Q: Two sequences to start. The target is an HD domain-containing protein from bacteria, possibly one domain of a longer chain.
Target: MSALYTLQAGDPWQRREVARALPRLAEIAPPLREQAVTAWASAWLSSTHSTLEEMPYSLQAPDYRLLDHTNEVADTGILLADYAWEHWGVALDQDTLLAALLLHDIDKALLYTRDGDAVVADRTRAGLPHGVLGAMLLKEASLPDRVVALVGTHTTTSPVRTEGPEAWVLHYADLFACDHAFGQAEGTVPFFQRV
The binder is an antibody Fv, a heavy variable domain (H:) paired with a light one (L:).
Starting design: VH: EVKLVESGGGLVKPGGSLKLSCTASGIDLALRGMSWVRQIPEKRLEWVASIDVLGETNYPDSVKGRFTISRDNVRNILYLQMSSLRSEDTALYYCARDEMLSYWGQGTLVTVSS VL: DIVMTQAAFSNPVTLGTSASISCRSTKSLLNKYGNIQLYWYLQKPGQSPQLLIYQVSNLYSGVPDRFSSSGSGTDFTLRISRVEAEDVGVYYCAQLFPKPYTFGGGTKLEIK
Residues are numbered sequentially along each chain, not by an antibody scheme. Where does the binder sit?

A: On a mostly helical face of the target. The heavy chain covers Arg24, Glu27, Asp75, Ile78, Leu79 and Asp82, and reaches Trp85 and Gln94. The light chain covers Trp88 and the loop from Gly89 to Asp93, and also reaches Trp85. The surface mixes exposed aromatic rings with many acidic side chains. Structures and outcomes alike are computed: each verdict is a predicted shift in binding, not one observed in an experiment. Each mutant is compared with the baseline, the best design so far.

Q: Take L:Y33N first, in CDR-L1. Is this swap expected to be affinity-enhancing or affinity-reducing?

A: Expected to be reducing, by a large margin, so the starting design remains the baseline. There, L:Tyr33 lies against target Trp88. With asparagine, the model finds no placement it trusts. Asparagine is smaller and has no aromatic ring, so a likely reason is that it cannot cover the tryptophan as tyrosine does.

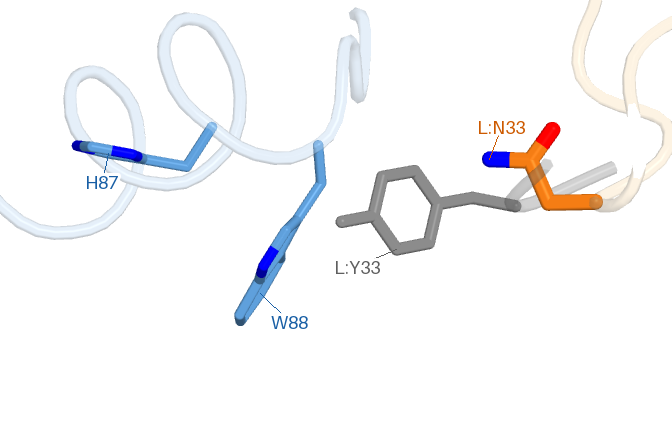
L:Y33N, with the old side chain in gray, the new one in orange and target residues His87 and Trp88 in blue, laid onto the earlier design's pose. Dashes in these pictures mark polar contacts in a single prediction; the text follows the consensus of the predictions, so the two can differ.

Q: The same position again, now L:Y33F, which keeps the ring and drops only the hydroxyl. How should this mutant be ranked against the baseline in binding the target?

A: Far below it, by prediction, and the baseline stands. Again no reliable pose emerges, so the contact with target Trp88 cannot be confirmed. An aromatic ring alone is apparently not enough here. The hydroxyl seems to matter, but the baseline shows no hydrogen bond from it to the target, so the contacts don't say why.

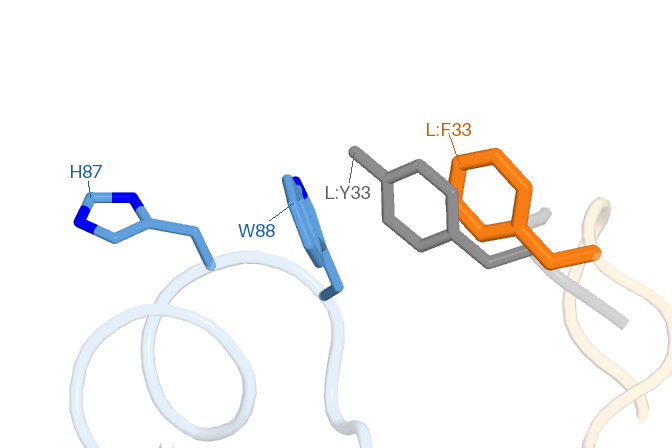
L:Y33F laid onto the earlier design's pose, beside target residues His87 and Trp88.

Q: Now the heavy chain: H:M100P, in CDR-H3. Does it raise predicted binding?

A: It doesn't; it lowers it greatly, and the baseline is unchanged. H:Met100 rests on target Trp85 and Ala91, a flexible, greasy side chain on a largely nonpolar spot. The proline mutant has no dependable pose. Proline is shorter and stiffens the backbone, which probably suits neither this contact nor the loop.

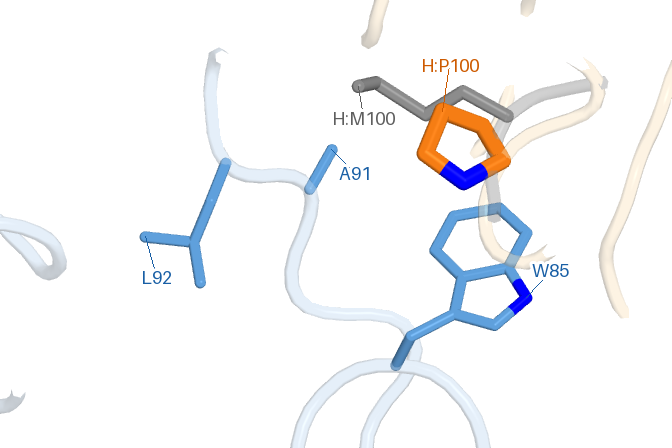
H:M100P laid onto the earlier design's pose, with target residues Trp85, Ala91 and Leu92.

Q: Two positions earlier in the same loop is H:D98R, which reverses a charge. Does it improve predicted binding, or is it a liability?

A: It improves binding, so H:Arg98 is carried forward into a new baseline. The old H:Asp98 hydrogen-bonds to target Trp85 but also sits near Glu86, negative beside negative. The arginine forms salt bridges with Asp82 and Glu86 and lies against Trp85. Some contacts elsewhere are lost, including a backbone hydrogen bond between H:Gly26 and target Glu27. The likely gain is a positive charge in an acidic pocket.

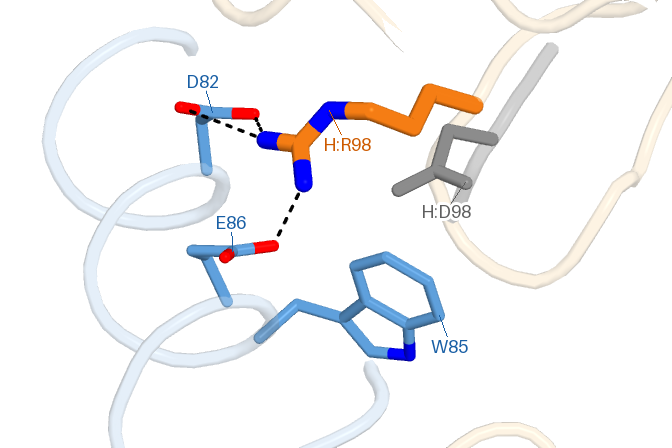
H:D98R among target residues Asp82, Trp85 and Glu86.

Q: Next, three swaps together: H:I27F in CDR-H1, H:R98E in CDR-H3 and L:K99S in CDR-L3. Should this mutant be considered a predicted downgrade from the baseline?

A: Yes, a severe one, and none of the three is kept. In the baseline, H:Ile27 touches target Glu27, while H:Arg98 and L:Lys99 both form salt bridges with Glu86. The mutant gives no trustworthy pose. Two positive charges vanish near acidic residues and one becomes negative, a plausible cause, though the swaps' separate shares are unknown.

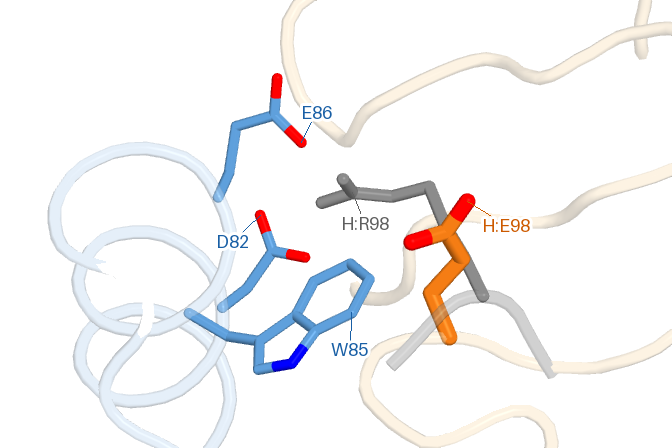
H:R98E laid onto the earlier design's pose, near target residues Asp82, Trp85 and Glu86.

Q: What about H:E99L alone, beside the new arginine? Does predicted binding to the target get better or worse?

A: Worse, most likely, so H:Glu99 stays. That glutamate touches target Trp85 but has Asp82, another negative charge, close by. Leucine removes the clash of charges and covers both Trp85 and Gln94, which looks favorable locally. Elsewhere, though, H:Arg98 loses its salt bridge with Asp82, and L:Gln55 and L:Ser61 each lose a hydrogen bond. Those losses may outweigh the local gain.

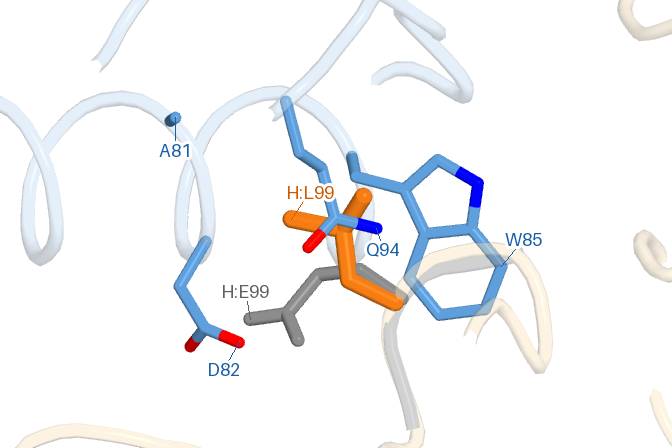
H:E99L with target residues Ala81, Asp82, Trp85 and Gln94.

Q: Another set of three: H:L31G in CDR-H1, H:M100F in CDR-H3 and L:K99T in CDR-L3. Are they expected to enhance affinity or reduce it?

A: To reduce it, and strongly; the baseline holds. H:Leu31 normally fills a spot formed by target Asp75, Ile78 and Leu79, and glycine, with no side chain, leaves only a faint contact with Ile78. H:Phe100 still covers Trp85 and gains Gln94, but gives up Ala91 and Leu92. L:Thr99 has no charge to replace the lysine's salt bridge with Glu86. Lost greasy contact and lost charge probably both hurt, in unknown proportion.

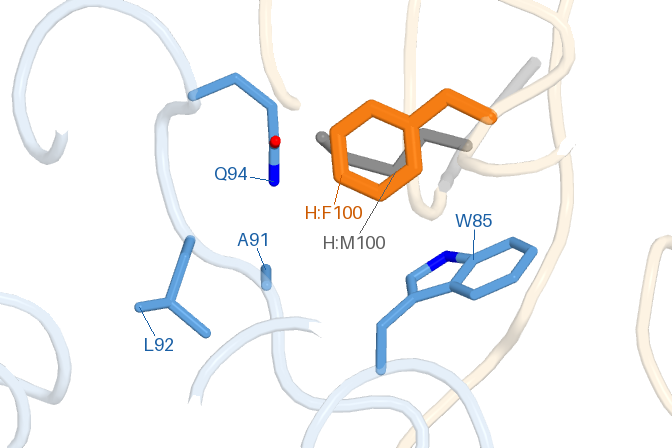
H:M100F with target residues Trp85, Ala91, Leu92 and Gln94.

Q: Then H:N58H in CDR-H2, L:Y54F in the light-chain framework and L:S61K in CDR-L2. Where does this mutant rank against the baseline?

A: About level with it, by prediction, so nothing is carried forward. H:58 has no lasting contact with the target before or after. L:Phe54 keeps target Ala91 but loses Asp93. L:Ser61 trades its hydrogen bonds to Asp93 for a lysine salt bridge with Asp95. The new charge pair may simply offset the polar contacts lost.

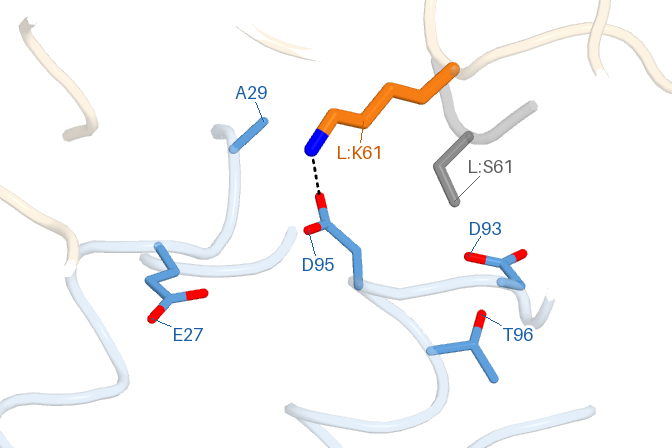
L:S61K near target residues Glu27, Ala29, Asp93, Asp95 and Thr96.

Q: Back to CDR-H1 with H:L31W, a much larger side chain. Does that raise predicted binding?

A: It doesn't; it lowers it, and H:Leu31 stays. Tryptophan still meets target Asp75 and Leu79 and adds Arg24, but loses Ile78. Nearby, H:Asp28 loses its salt bridge with Arg24, and H:Val2 and H:Ile27 lose contacts too. The bulk probably disturbs its neighbors more than its extra surface repays.

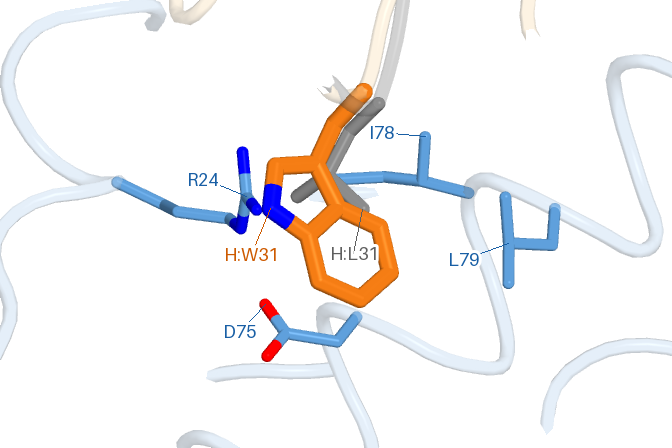
H:L31W with target residues Arg24, Asp75, Ile78 and Leu79.

Q: Now H:D28T in CDR-H1, H:E99P in CDR-H3 and L:K32S in CDR-L1, all at once. Improvement or liability?

A: A liability, by prediction, and the baseline remains. H:Thr28 keeps a hydrogen bond to target Arg24 but not the salt bridge that aspartate makes. H:Pro99 touches Trp85 and Gln94, much as leucine does there. L:32 has no steady contact either way. Losing the negative charge opposite Arg24 is a reasonable suspect, but the set doesn't isolate it.

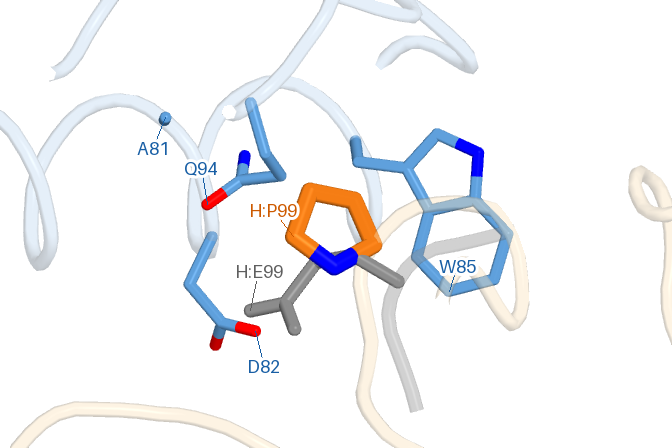
H:E99P with target residues Ala81, Asp82, Trp85 and Gln94.

Q: H:E99L returns, this time with H:D52E in CDR-H2 and L:I36L in CDR-L1. Is the mutant a predicted downgrade from the baseline?

A: No, an upgrade, and all three swaps are carried forward. H:Leu99 again covers target Trp85 and Gln94. H:Glu52 now reaches Glu86, though both are negative, and L:36 has no steady contact before or after. H:Tyr103 gains a hydrogen bond to the backbone of Glu27, while H:Arg98 keeps Glu86 but loses Asp82. Since H:E99L alone ranks worse on this same baseline, the gain depends on its company. The contacts don't show which partner matters, or why.

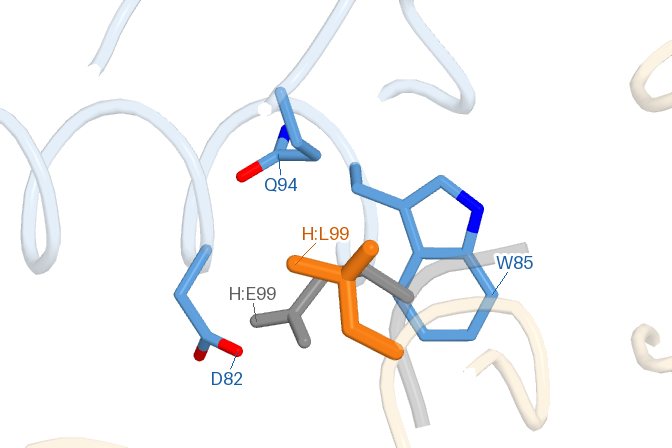
H:E99L with target residues Asp82, Trp85 and Gln94.

Q: On that new baseline, try H:D28E in CDR-H1, the same charge on a longer side chain. Does predicted binding get better or worse?

A: Much worse, most likely, so H:Asp28 stays. The glutamate keeps both the salt bridge and the contact with target Arg24, so the trouble appears elsewhere. H:Arg97 loses its salt bridge with Glu27, H:Arg32 its hydrogen bond to Gln94, and H:Leu31 its contact with Ile78. The extra length may push this tightly linked group out of place.

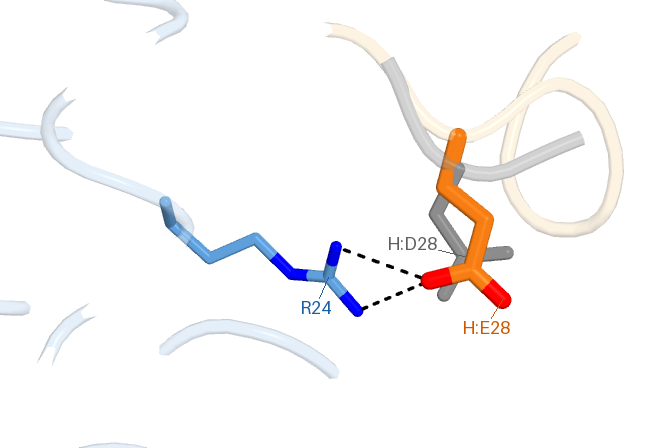
H:D28E facing target residue Arg24.

Q: Next come H:E52T in CDR-H2, H:Y103G in CDR-H3 and L:Y39R in CDR-L1. Is the combination expected to enhance or reduce affinity?

A: To reduce it, severely; the baseline stands. In it, H:Tyr103 hydrogen-bonds to the backbone of target Glu27, L:Tyr39 hydrogen-bonds to Trp85, and H:Glu52 lies against Glu86. The mutant settles into no credible pose. Glycine has no side chain to replace tyrosine's hydrogen bond, which may contribute, but the three effects can't be separated.

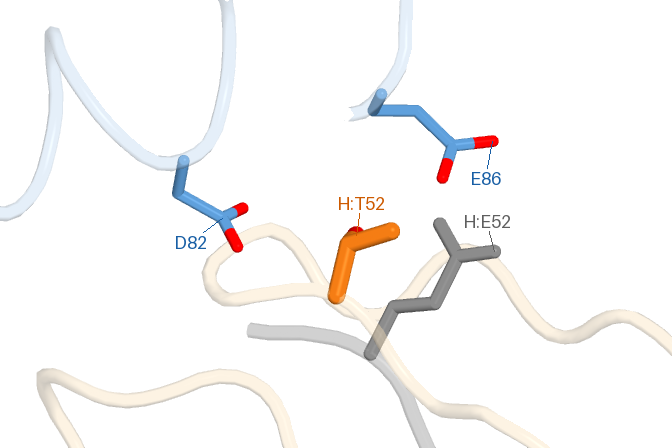
H:E52T near target residues Asp82 and Glu86.

Q: And H:R97L in CDR-H3, with L:Q37L in CDR-L1 and L:L96F in CDR-L3? How does that rank against the baseline?

A: Far below it, by prediction, and none is adopted. H:Arg97 forms a salt bridge with target Glu27; leucine only grazes Gln94. L:Gln37 hydrogen-bonds to the backbone of Gly89, and its leucine barely meets that residue. L:Phe96 still covers Trp85. Two polar partnerships are replaced by side chains that cannot form them, the likeliest cause, though the blame can't be divided.

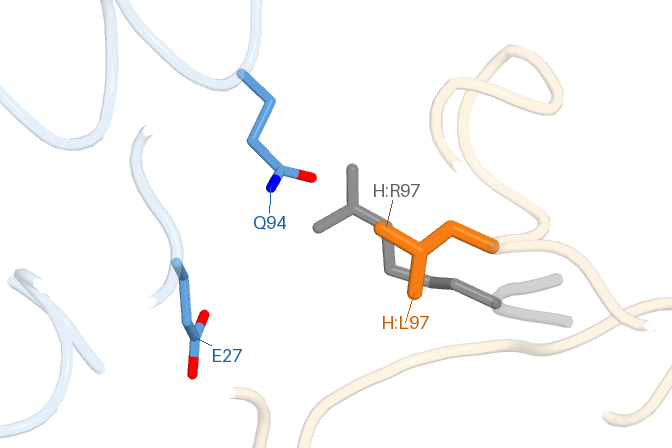
H:R97L with target residues Glu27 and Gln94.

Q: One more set: H:V53A in CDR-H2, H:Y103M in CDR-H3 and L:Y33M in CDR-L1. Does it raise predicted binding?

A: It doesn't; it lowers it sharply, and the baseline is kept. H:53 makes only marginal contact before and after. H:Met103 loses the hydrogen bond to target Glu27's backbone, and L:Met33 loses Trp88. Methionine is greasy but has neither ring nor hydroxyl, so it probably can't stand in for either tyrosine, though the set doesn't separate them.

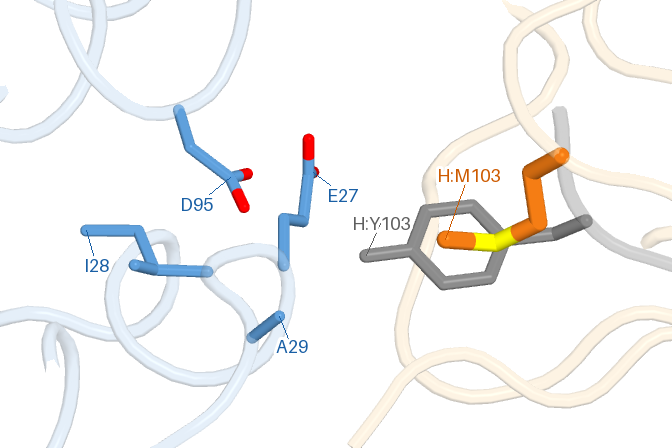
H:Y103M near target residues Glu27, Ile28, Ala29 and Asp95.

Q: Which design is best overall, then?

A: The baseline that has stood since H:D52E, H:E99L and L:I36L joined H:D98R. Those four swaps separate it from the start, and it is predicted to bind far better. Whether it really binds is unknown.
Final design: VH: EVKLVESGGGLVKPGGSLKLSCTASGIDLALRGMSWVRQIPEKRLEWVASIEVLGETNYPDSVKGRFTISRDNVRNILYLQMSSLRSEDTALYYCARRLMLSYWGQGTLVTVSS VL: DIVMTQAAFSNPVTLGTSASISCRSTKSLLNKYGNLQLYWYLQKPGQSPQLLIYQVSNLYSGVPDRFSSSGSGTDFTLRISRVEAEDVGVYYCAQLFPKPYTFGGGTKLEIK

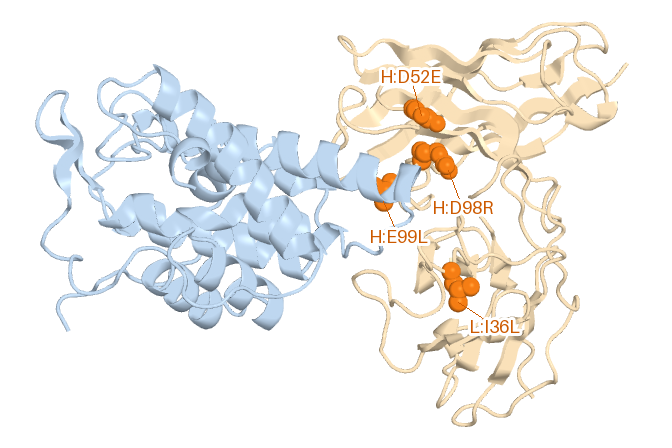
The whole final complex, with the target in pale blue, the binder in pale orange and the side chains that differ from the start as orange spheres.

Q: What does this target want from a binder?

A: The predictions favor matching its charges and covering its tryptophans. Near Asp82 and Glu86, H:98 favors arginine: replacing aspartate with it helps on its own, and the set that puts glutamate there fails. Opposite Arg24, H:28 favors aspartate; glutamate alone is much worse despite keeping the salt bridge, and threonine sits in a losing set.

Against Trp88, L:33 favors tyrosine specifically. Asparagine and phenylalanine each fail alone, and methionine fails in company. H:31 favors a mid-sized greasy side chain, leucine, over tryptophan, and glycine appears in a losing set. H:100 favors methionine over Trp85; proline is clearly disfavored, phenylalanine less certainly so.

Some lessons stay tentative. H:Arg97, H:Tyr103 and L:Gln37 look worth keeping for their polar links to Glu27 and Gly89, but they are only ever changed in groups. Leucine at H:99 helps only alongside H:D52E and L:I36L, so its value depends on context. The set changing H:58, L:54 and L:61 comes out level, which hints at some tolerance there.

What to avoid, then, is negative charge at H:98, the loss of L:Tyr33, and extra bulk or length in CDR-H1 at H:31 and H:28. A swap that looks good locally can still cost contacts elsewhere.